# Substitutions in a minibinder against a bacterial histidine phosphatase family protein

The target was a bacterial histidine phosphatase family protein.

Target sequence: MDVRPVLSSAADSARDWILMKTIFLLRHAKSSWDDTSRDDHDRPLNQRGERAAALVGRFLQQEGLIPDLILCSSAKRTRETLTLVQAVLGDDHPALIEPDLYLAAADVLFDRLRKVGEDAASVMLIGHNPGLEDLATTLIAPKATALEDKLAAKFPTGGLAVIRLPGTRWRDLKRRSGSLELFVVPRDLV

Starting binder sequence: MKKYELEIRDKNDPSRILARGKAKLPDFLKPGSEVTIVHNGKEYSVIAPDPEKTDTVIGYLKDN

The two are predicted to dock like this:
Amino acid sequence: MDVRPVLSSAADSARDWILMKTIFLLRHAKSSWDDTSRDDHDRPLNQRGERAAALVGRFLQQEGLIPDLILCSSAKRTRETLTLVQAVLGDDHPALIEPDLYLAAADVLFDRLRKVGEDAASVMLIGHNPGLEDLATTLIAPKATALEDKLAAKFPTGGLAVIRLPGTRWRDLKRRSGSLELFVVPRDLV
Amino acid sequence: MKKYELEIRDKNDPSRILARGKAKLPDFLKPGSEVTIVHNGKEYSVIAPDPEKTDTVIGYLKDN
Repeated sequence: MDVRPVLSSAADSARDWILMKTIFLLRHAKSSWDDTSRDDHDRPLNQRGERAAALVGRFLQQEGLIPDLILCSSAKRTRETLTLVQAVLGDDHPALIEPDLYLAAADVLFDRLRKVGEDAASVMLIGHNPGLEDLATTLIAPKATALEDKLAAKFPTGGLAVIRLPGTRWRDLKRRSGSLELFVVPRDLV
Repeated sequence: MKKYELEIRDKNDPSRILARGKAKLPDFLKPGSEVTIVHNGKEYSVIAPDPEKTDTVIGYLKDN
């Protein structure tokens, strides 16, 4: 018989309170279409996107929302978003460029999160839609909140979702178990 | 996360150390693999260290 679904002691309850994982989903900022000869992977941010990425970085710093680890797609637009965000946040956290995150589907992203080491309580993914939007749906236990409605309507470039999940280990991460704590878009940050 | 002494070396002369710093790296990296990190706004290609064998990571500045 498994008695784990209902916590029966104060120690178990305290463990649940302090053993949360936090996932930041950041969609790259607005990119340029000025040079149609350039491969998609190499499309840079445009000026509006550069300003939006800097705004997101300032918001993260101001709110004390600092990830322990950043995993970033290899696309130029995600790498440029990372650079602009990191210019504000500093670089005491590891930030890795991973080619497998480029246009990755939600299942690939979810599996990657389950391989994060236990010395990080929070991870930011900088990536692309539809993978990021689908991943948010995969992670969130639906509660029909206004934030969930906003995210479902549009997860735009430069959008930032913060999702918290119960769990002791990344490898035990469960689908549909998290809560959407924050969802902001660059228009909100002007 | 383990802190390493980061040695930035010249990719054209790998025996030459151009700069030193510190970098945190997660433990999931496969030792010996080439990994791209972003540190202080710059991209480096590093050889993932074995955390049980060394406190030093070797990196090369990437030309972007």

All structures and binding outcomes described here were computed, and none came from a measurement.

## Round 1: D27S and N40G

Both substitutions fell in binder loops. D27 sat close to the like charge of target D119, and the backbone of N40 hydrogen-bonded to target D91. Predicted binding was stronger than for the starting design, so the variant became the reference, the design on which further substitutions were made.

S27 hydrogen-bonded to target D119 through both side chain and backbone, while G40 kept the bond to D91. Binder M1 and K24 lost their hydrogen bonds to target D119 and D92, respectively. Trading repulsion for hydrogen bonds probably helped, although neither substitution was tested alone.

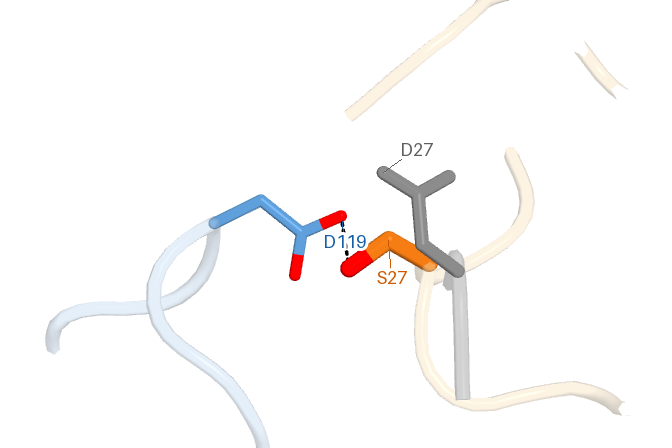
D27S beside target D119, with the old side chain in gray, the new one in orange and the target in blue. Here and below, any dashes link polar atoms that lie close in one sampled model; a bond that most other predictions lack is treated as absent in the text.

## Round 2: P26N

The binder's loop residue P26, which rested against target P94, became asparagine. This was predicted to be severely damaging, and the reference stood.

The variant could not be placed reliably on the target, leaving no contacts to interpret. Proline may have supplied both a nonpolar surface and a rigid loop shape, which a flexible, polar asparagine would lack.

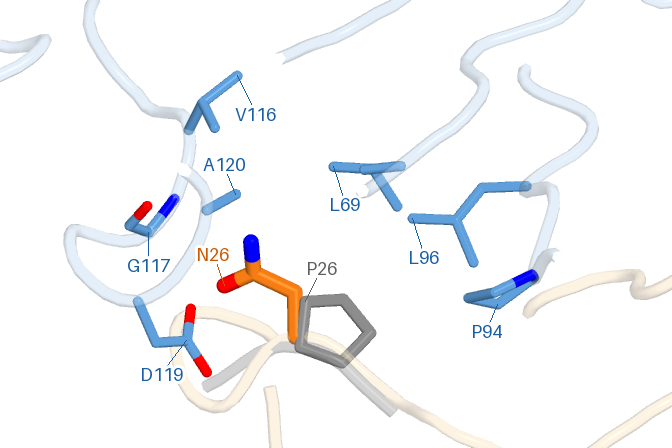
P26N with target L69, P94, L96, V116, G117, D119 and A120.

## Round 3: G21S

Serine replaced G21, a residue in the binder's second strand with no consistent target contact. Predicted binding became much stronger, and S21 was carried forward.

Serine made no lasting contact either, and binder M1 lost its packing against target L69, so the contacts did not explain the gain. One possibility is that replacing a flexible glycine steadied the strand.

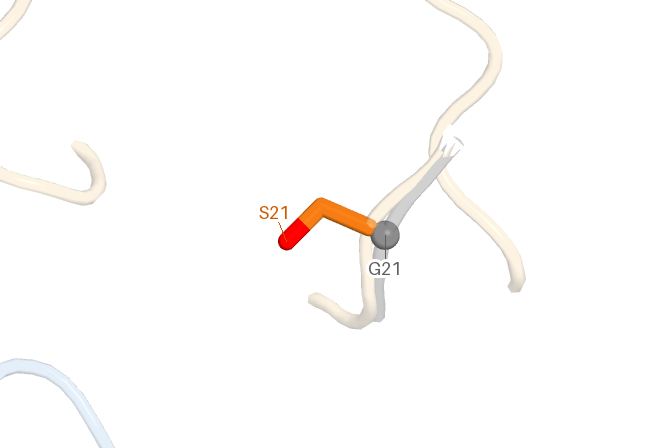
G21S, with no target residue near enough to be drawn.

## Round 4: F28E

F28, in a binder loop, lay against target L69, L96, R112 and V116. Changing it to glutamate was predicted to be advantageous, and E28 joined the reference.

E28 formed a salt bridge with target R112, hydrogen-bonded to the backbone of G117 and still touched V116. These polar interactions apparently outweighed the lost aromatic packing, the nearby negative charge of target E98, and the loss of packing between binder I37 and target L96.

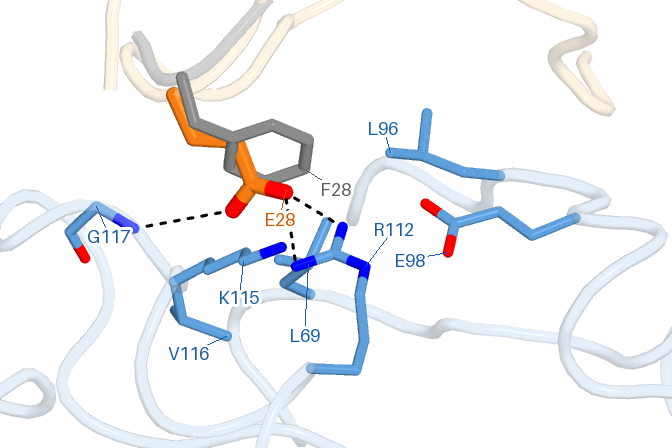
F28E among target L69, L96, E98, R112, K115, V116 and G117.

## Round 5: H39Y and G40S

H39, in the binder's third strand, only grazed target D91, while the adjacent G40 bonded to it through the backbone. The pair of substitutions weakened predicted binding and was dropped.

Y39 packed against target D91, and S40 added a side-chain hydrogen bond to the backbone one. The added contacts did not account for the decline. The loop may prefer a backbone shape that glycine adopts easily, but the two effects were not separated.

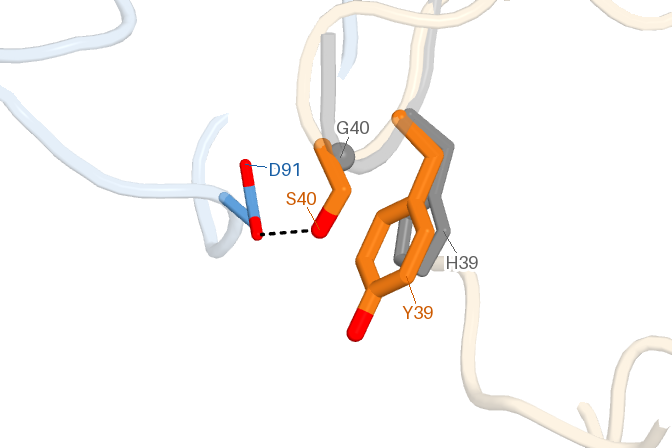
H39Y and G40S next to target D91.

## Round 6: L25A

The binder's loop residue L25 made only glancing contact with target P94 and D119. With alanine there, predicted binding was much weaker, so leucine stayed.

A25 brushed the same two residues, and the interface offered no explanation. Leucine may instead have packed within the binder, supporting the loop that carried positions 26 to 28.

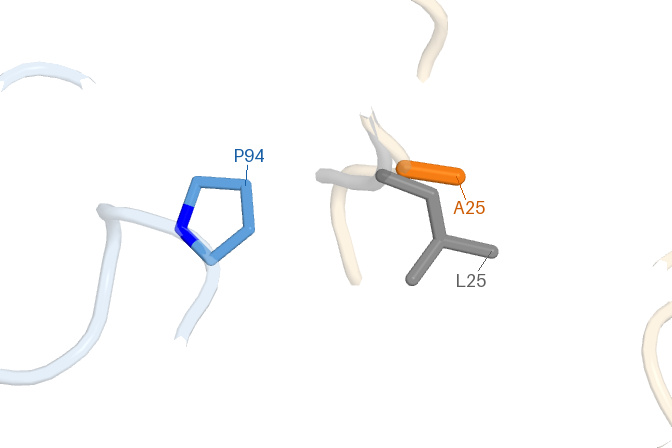
L25A near target P94.

## Round 7: L25V and E43Q

Binder L25, at the fringe of target P94 and D119, became valine. E43, which reached from the fourth strand to form a salt bridge with target R79, became glutamine. Together they were predicted to be damaging, and neither was kept.

V25 grazed only target D119, and Q43 lay against target I97 without the salt bridge. Binder I37 regained its packing with target L96, while M1 lost its packing with target D68. The missing charge pair, the smaller side chain at position 25, or both could have been responsible.

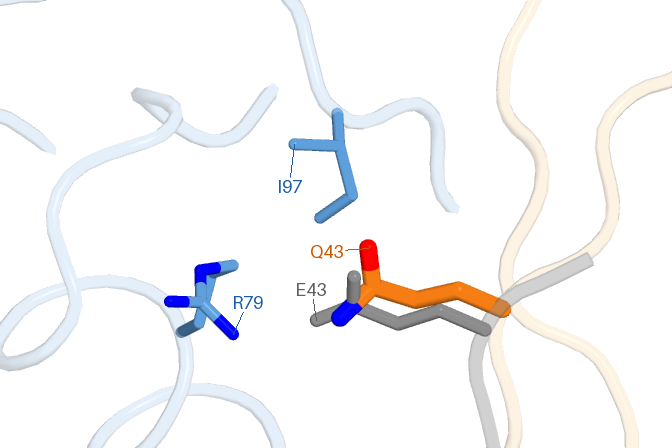
E43Q with target R79 and I97.

## Round 8: S27Y

Tyrosine replaced binder S27, whose backbone and side chain both hydrogen-bonded to target D119. Predicted binding fell sharply, and the reference kept its serine.

Y27 leaned on target D119 without either bond, and binder E28 now sat near that same negative charge. Binder M1 and K24 recovered their original hydrogen bonds, but M1 lost packing with target D68 and D119, as did P26 with target L69. The bulky ring seems to have disturbed a loop better suited to a small hydrogen-bond donor.

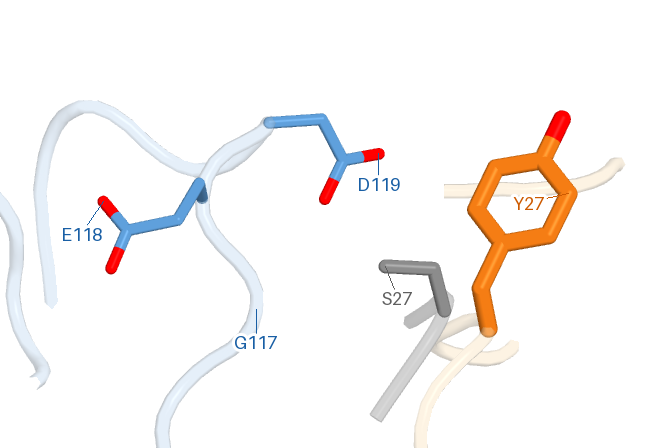
S27Y beside target G117, E118 and D119.

## Round 9: E43D

Binder E43, the salt-bridge partner of target R79, was shortened to aspartate. The substitution was predicted to be damaging and was set aside.

D43 still paired with R79, so a lost contact could not explain the result. Glutamate's extra length may have allowed a better geometry for the same interaction.

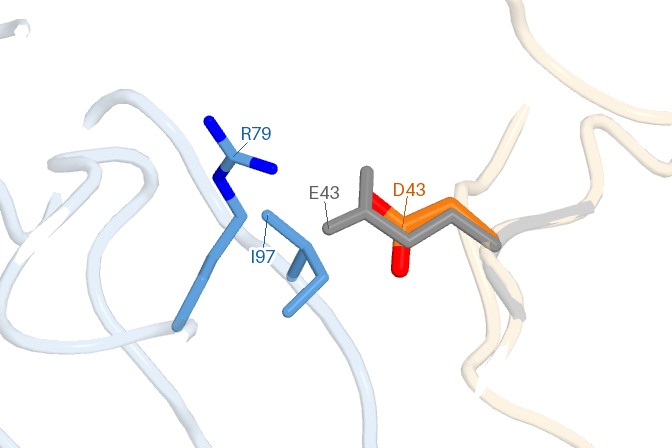
E43D with target R79 and I97.

## Round 10: K24Y

K24, in the binder's second strand, packed against target P94. Tyrosine was predicted to be tolerated, with binding about unchanged, and the reference retained lysine.

Y24 touched both D92 and P94 on the target. Binder S27, V38 and H39 gained contacts with target D119, Q86 and D91, respectively, while E28 lost its packing against target V116. These changes may have offset one another or mattered little.

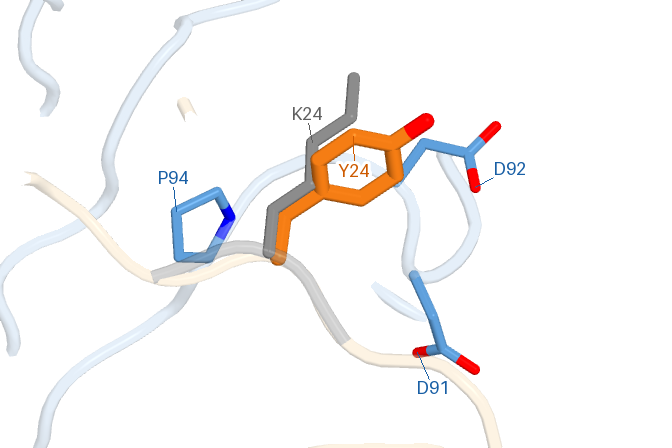
K24Y near target D91, D92 and P94.

## Round 11: M1F

The binder's first residue, M1, lay against target D68, P94, D119 and A120. Phenylalanine in its place gave weaker predicted binding and was not adopted.

F1 kept those contacts, reached target L69 and made a backbone hydrogen bond to D119. Binder K24 also bonded to the backbone of target D92, and V38 packed against target A95. Nothing in these gains explained the result, though a rigid ring may fit this spot less comfortably than flexible methionine.

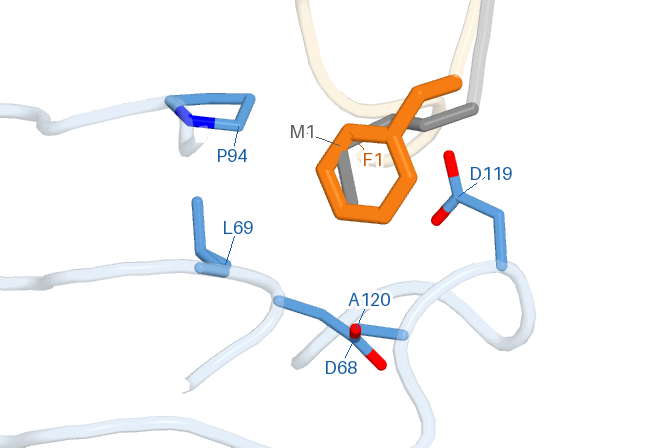
M1F among target D68, L69, P94, D119 and A120.

## Round 12: E28R

This substitution reversed the charge of binder E28, which paired with target R112, touched V116, bonded to the G117 backbone and lay near E98. It was predicted to be highly damaging, and glutamate remained.

No dependable bound arrangement emerged. Arginine would have removed the salt bridge and brought a positive charge toward target R112 and K115, a plausible cause of the loss.

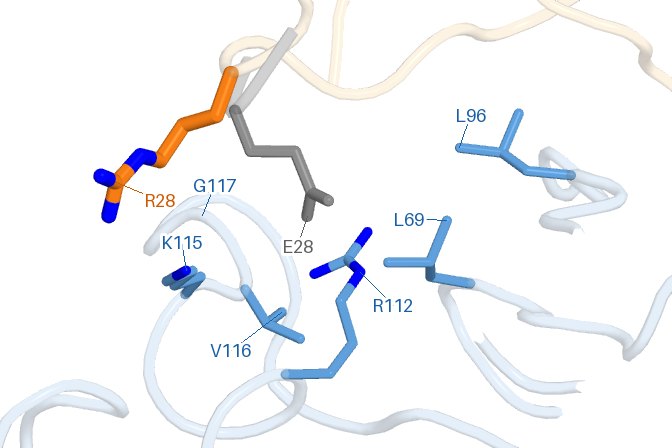
E28R with target L69, L96, R112, K115, V116 and G117.

## Round 13: M1R

Arginine replaced binder M1 at its contact with target D68, P94, D119 and A120. Predicted binding was weaker, leaving the reference unchanged.

R1 hydrogen-bonded to the backbones of target D68 and D119 and kept the packing except at A120, but formed no salt bridge with either aspartate. Binder S27 gained packing against D119. Taken with M1F, this suggested that the site preferred a side chain both flexible and nonpolar.

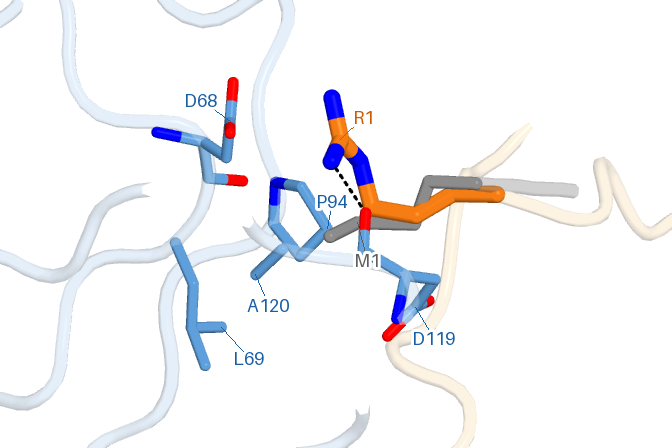
M1R among target D68, L69, P94, D119 and A120.

## Round 14: I37M and V38W

Both positions lay in the binder's third strand. I37 only skimmed target A95 and L96, whereas V38 packed against target L82 and I97 and shared a backbone hydrogen bond with A95. The combination was predicted to be advantageous, and both substitutions entered the reference.

W38 kept the backbone bond, spread across target L82, T83, Q86, D91 and A95, and hydrogen-bonded to T83. It no longer touched target I97, which binder E43 now packed against. M37 remained marginal to the interface. Tryptophan's broad coverage of the target helix was the likelier source of the gain, but no variant isolated it.

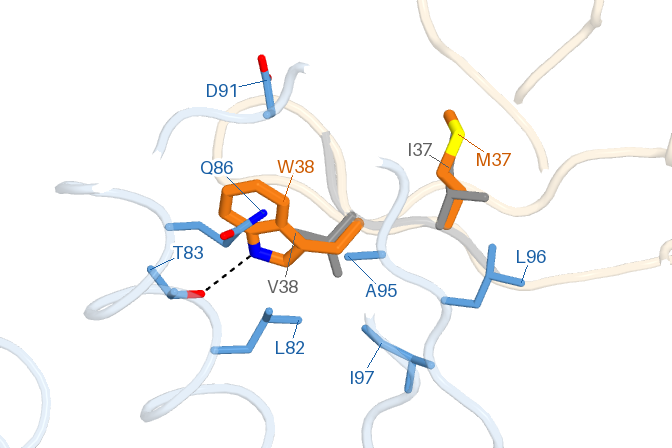
I37M and V38W with target L82, T83, Q86, D91, A95, L96 and I97.

## Round 15: E28D and M37V

Binder E28 engaged target R112, V116 and G117, while M37 lightly touched target A95 and L96. With aspartate and valine in their places, predicted binding was far weaker, and both were discarded.

D28 kept the bond to target G117 but lost R112 and V116 and sat near the like charge of D119. V37 made the same faint contacts as methionine. Binder K3 and K24 lost the salt bridges they had been making with target D92, and P26 came away from target L69. Aspartate was probably too short to reach R112, although M37V may have contributed.

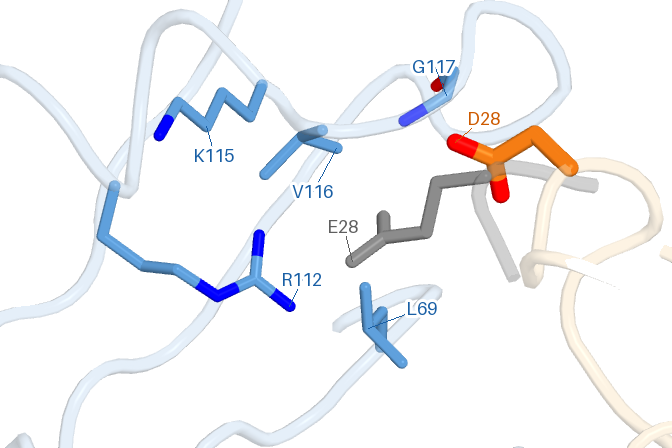
E28D with target L69, R112, K115, V116 and G117.

## Round 16: S27Y and G40A

In the binder's loops, S27 hydrogen-bonded to target D119 and the G40 backbone to target D91. Substituting both was predicted to be very damaging, and the reference held.

The variant had no trustworthy placement on the target. S27Y alone had caused a large drop in round 8 and could have been enough here, so the effect of G40A remained unknown.

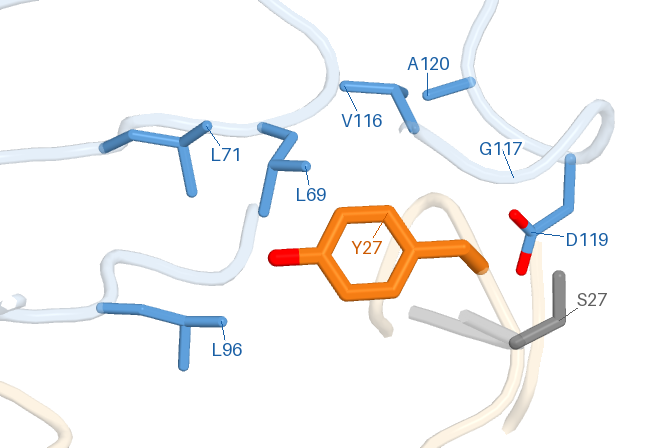
S27Y, laid onto the reference's pose, with target L69, L71, L96, V116, G117, D119 and A120.

## The final design

The best design was the reference from round 14, carrying G21S, D27S, F28E, I37M, V38W and N40G. Its predicted binding was much stronger than that of the starting design, and its interface was modelled with confidence.

Final binder sequence: MKKYELEIRDKNDPSRILARSKAKLPSELKPGSEVTMWHGGKEYSVIAPDPEKTDTVIGYLKDN

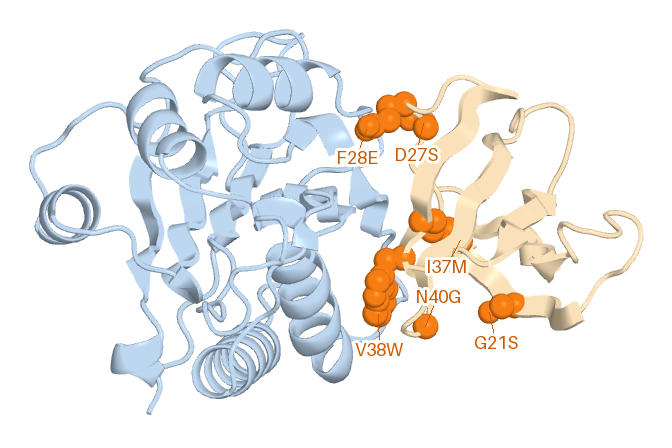
The final complex, with the target in pale blue, the binder in pale orange and the side chains that differ from the start as orange spheres.

## What this target wants from a binder

The predictions favored a binder strand paired with the target's strand, through backbone bonds from T36 to target I97 and from position 38 to target A95. A large aromatic at 38, introduced together with M37, covered the target helix around L82, T83 and Q86. Glutamate at 43 was preferred to aspartate opposite target R79. Glycine at 40 sufficed for the backbone bond to target D91, though that position was never varied alone.

Along the neighboring surface, the predictions favored proline at binder position 26 against target L69, P94 and L96, a small hydrogen-bond donor at 27 for target D119, and glutamate at 28 to reach target R112. Flexible, nonpolar methionine did best at position 1. Binder K3 and K24 paired with target D92, although tyrosine had been tolerated at 24. Binder S21 and L25 mattered despite little or no target contact, perhaps by supporting the fold.

The predictions argued against replacing binder P26 with asparagine, trimming L25, placing a bulky ring at 27, or putting phenylalanine or arginine at position 1. They also disfavored a positive charge, and probably a shorter acid, at 28. Extra contacts alone were a poor guide, since several variants gained them while predicted binding weakened.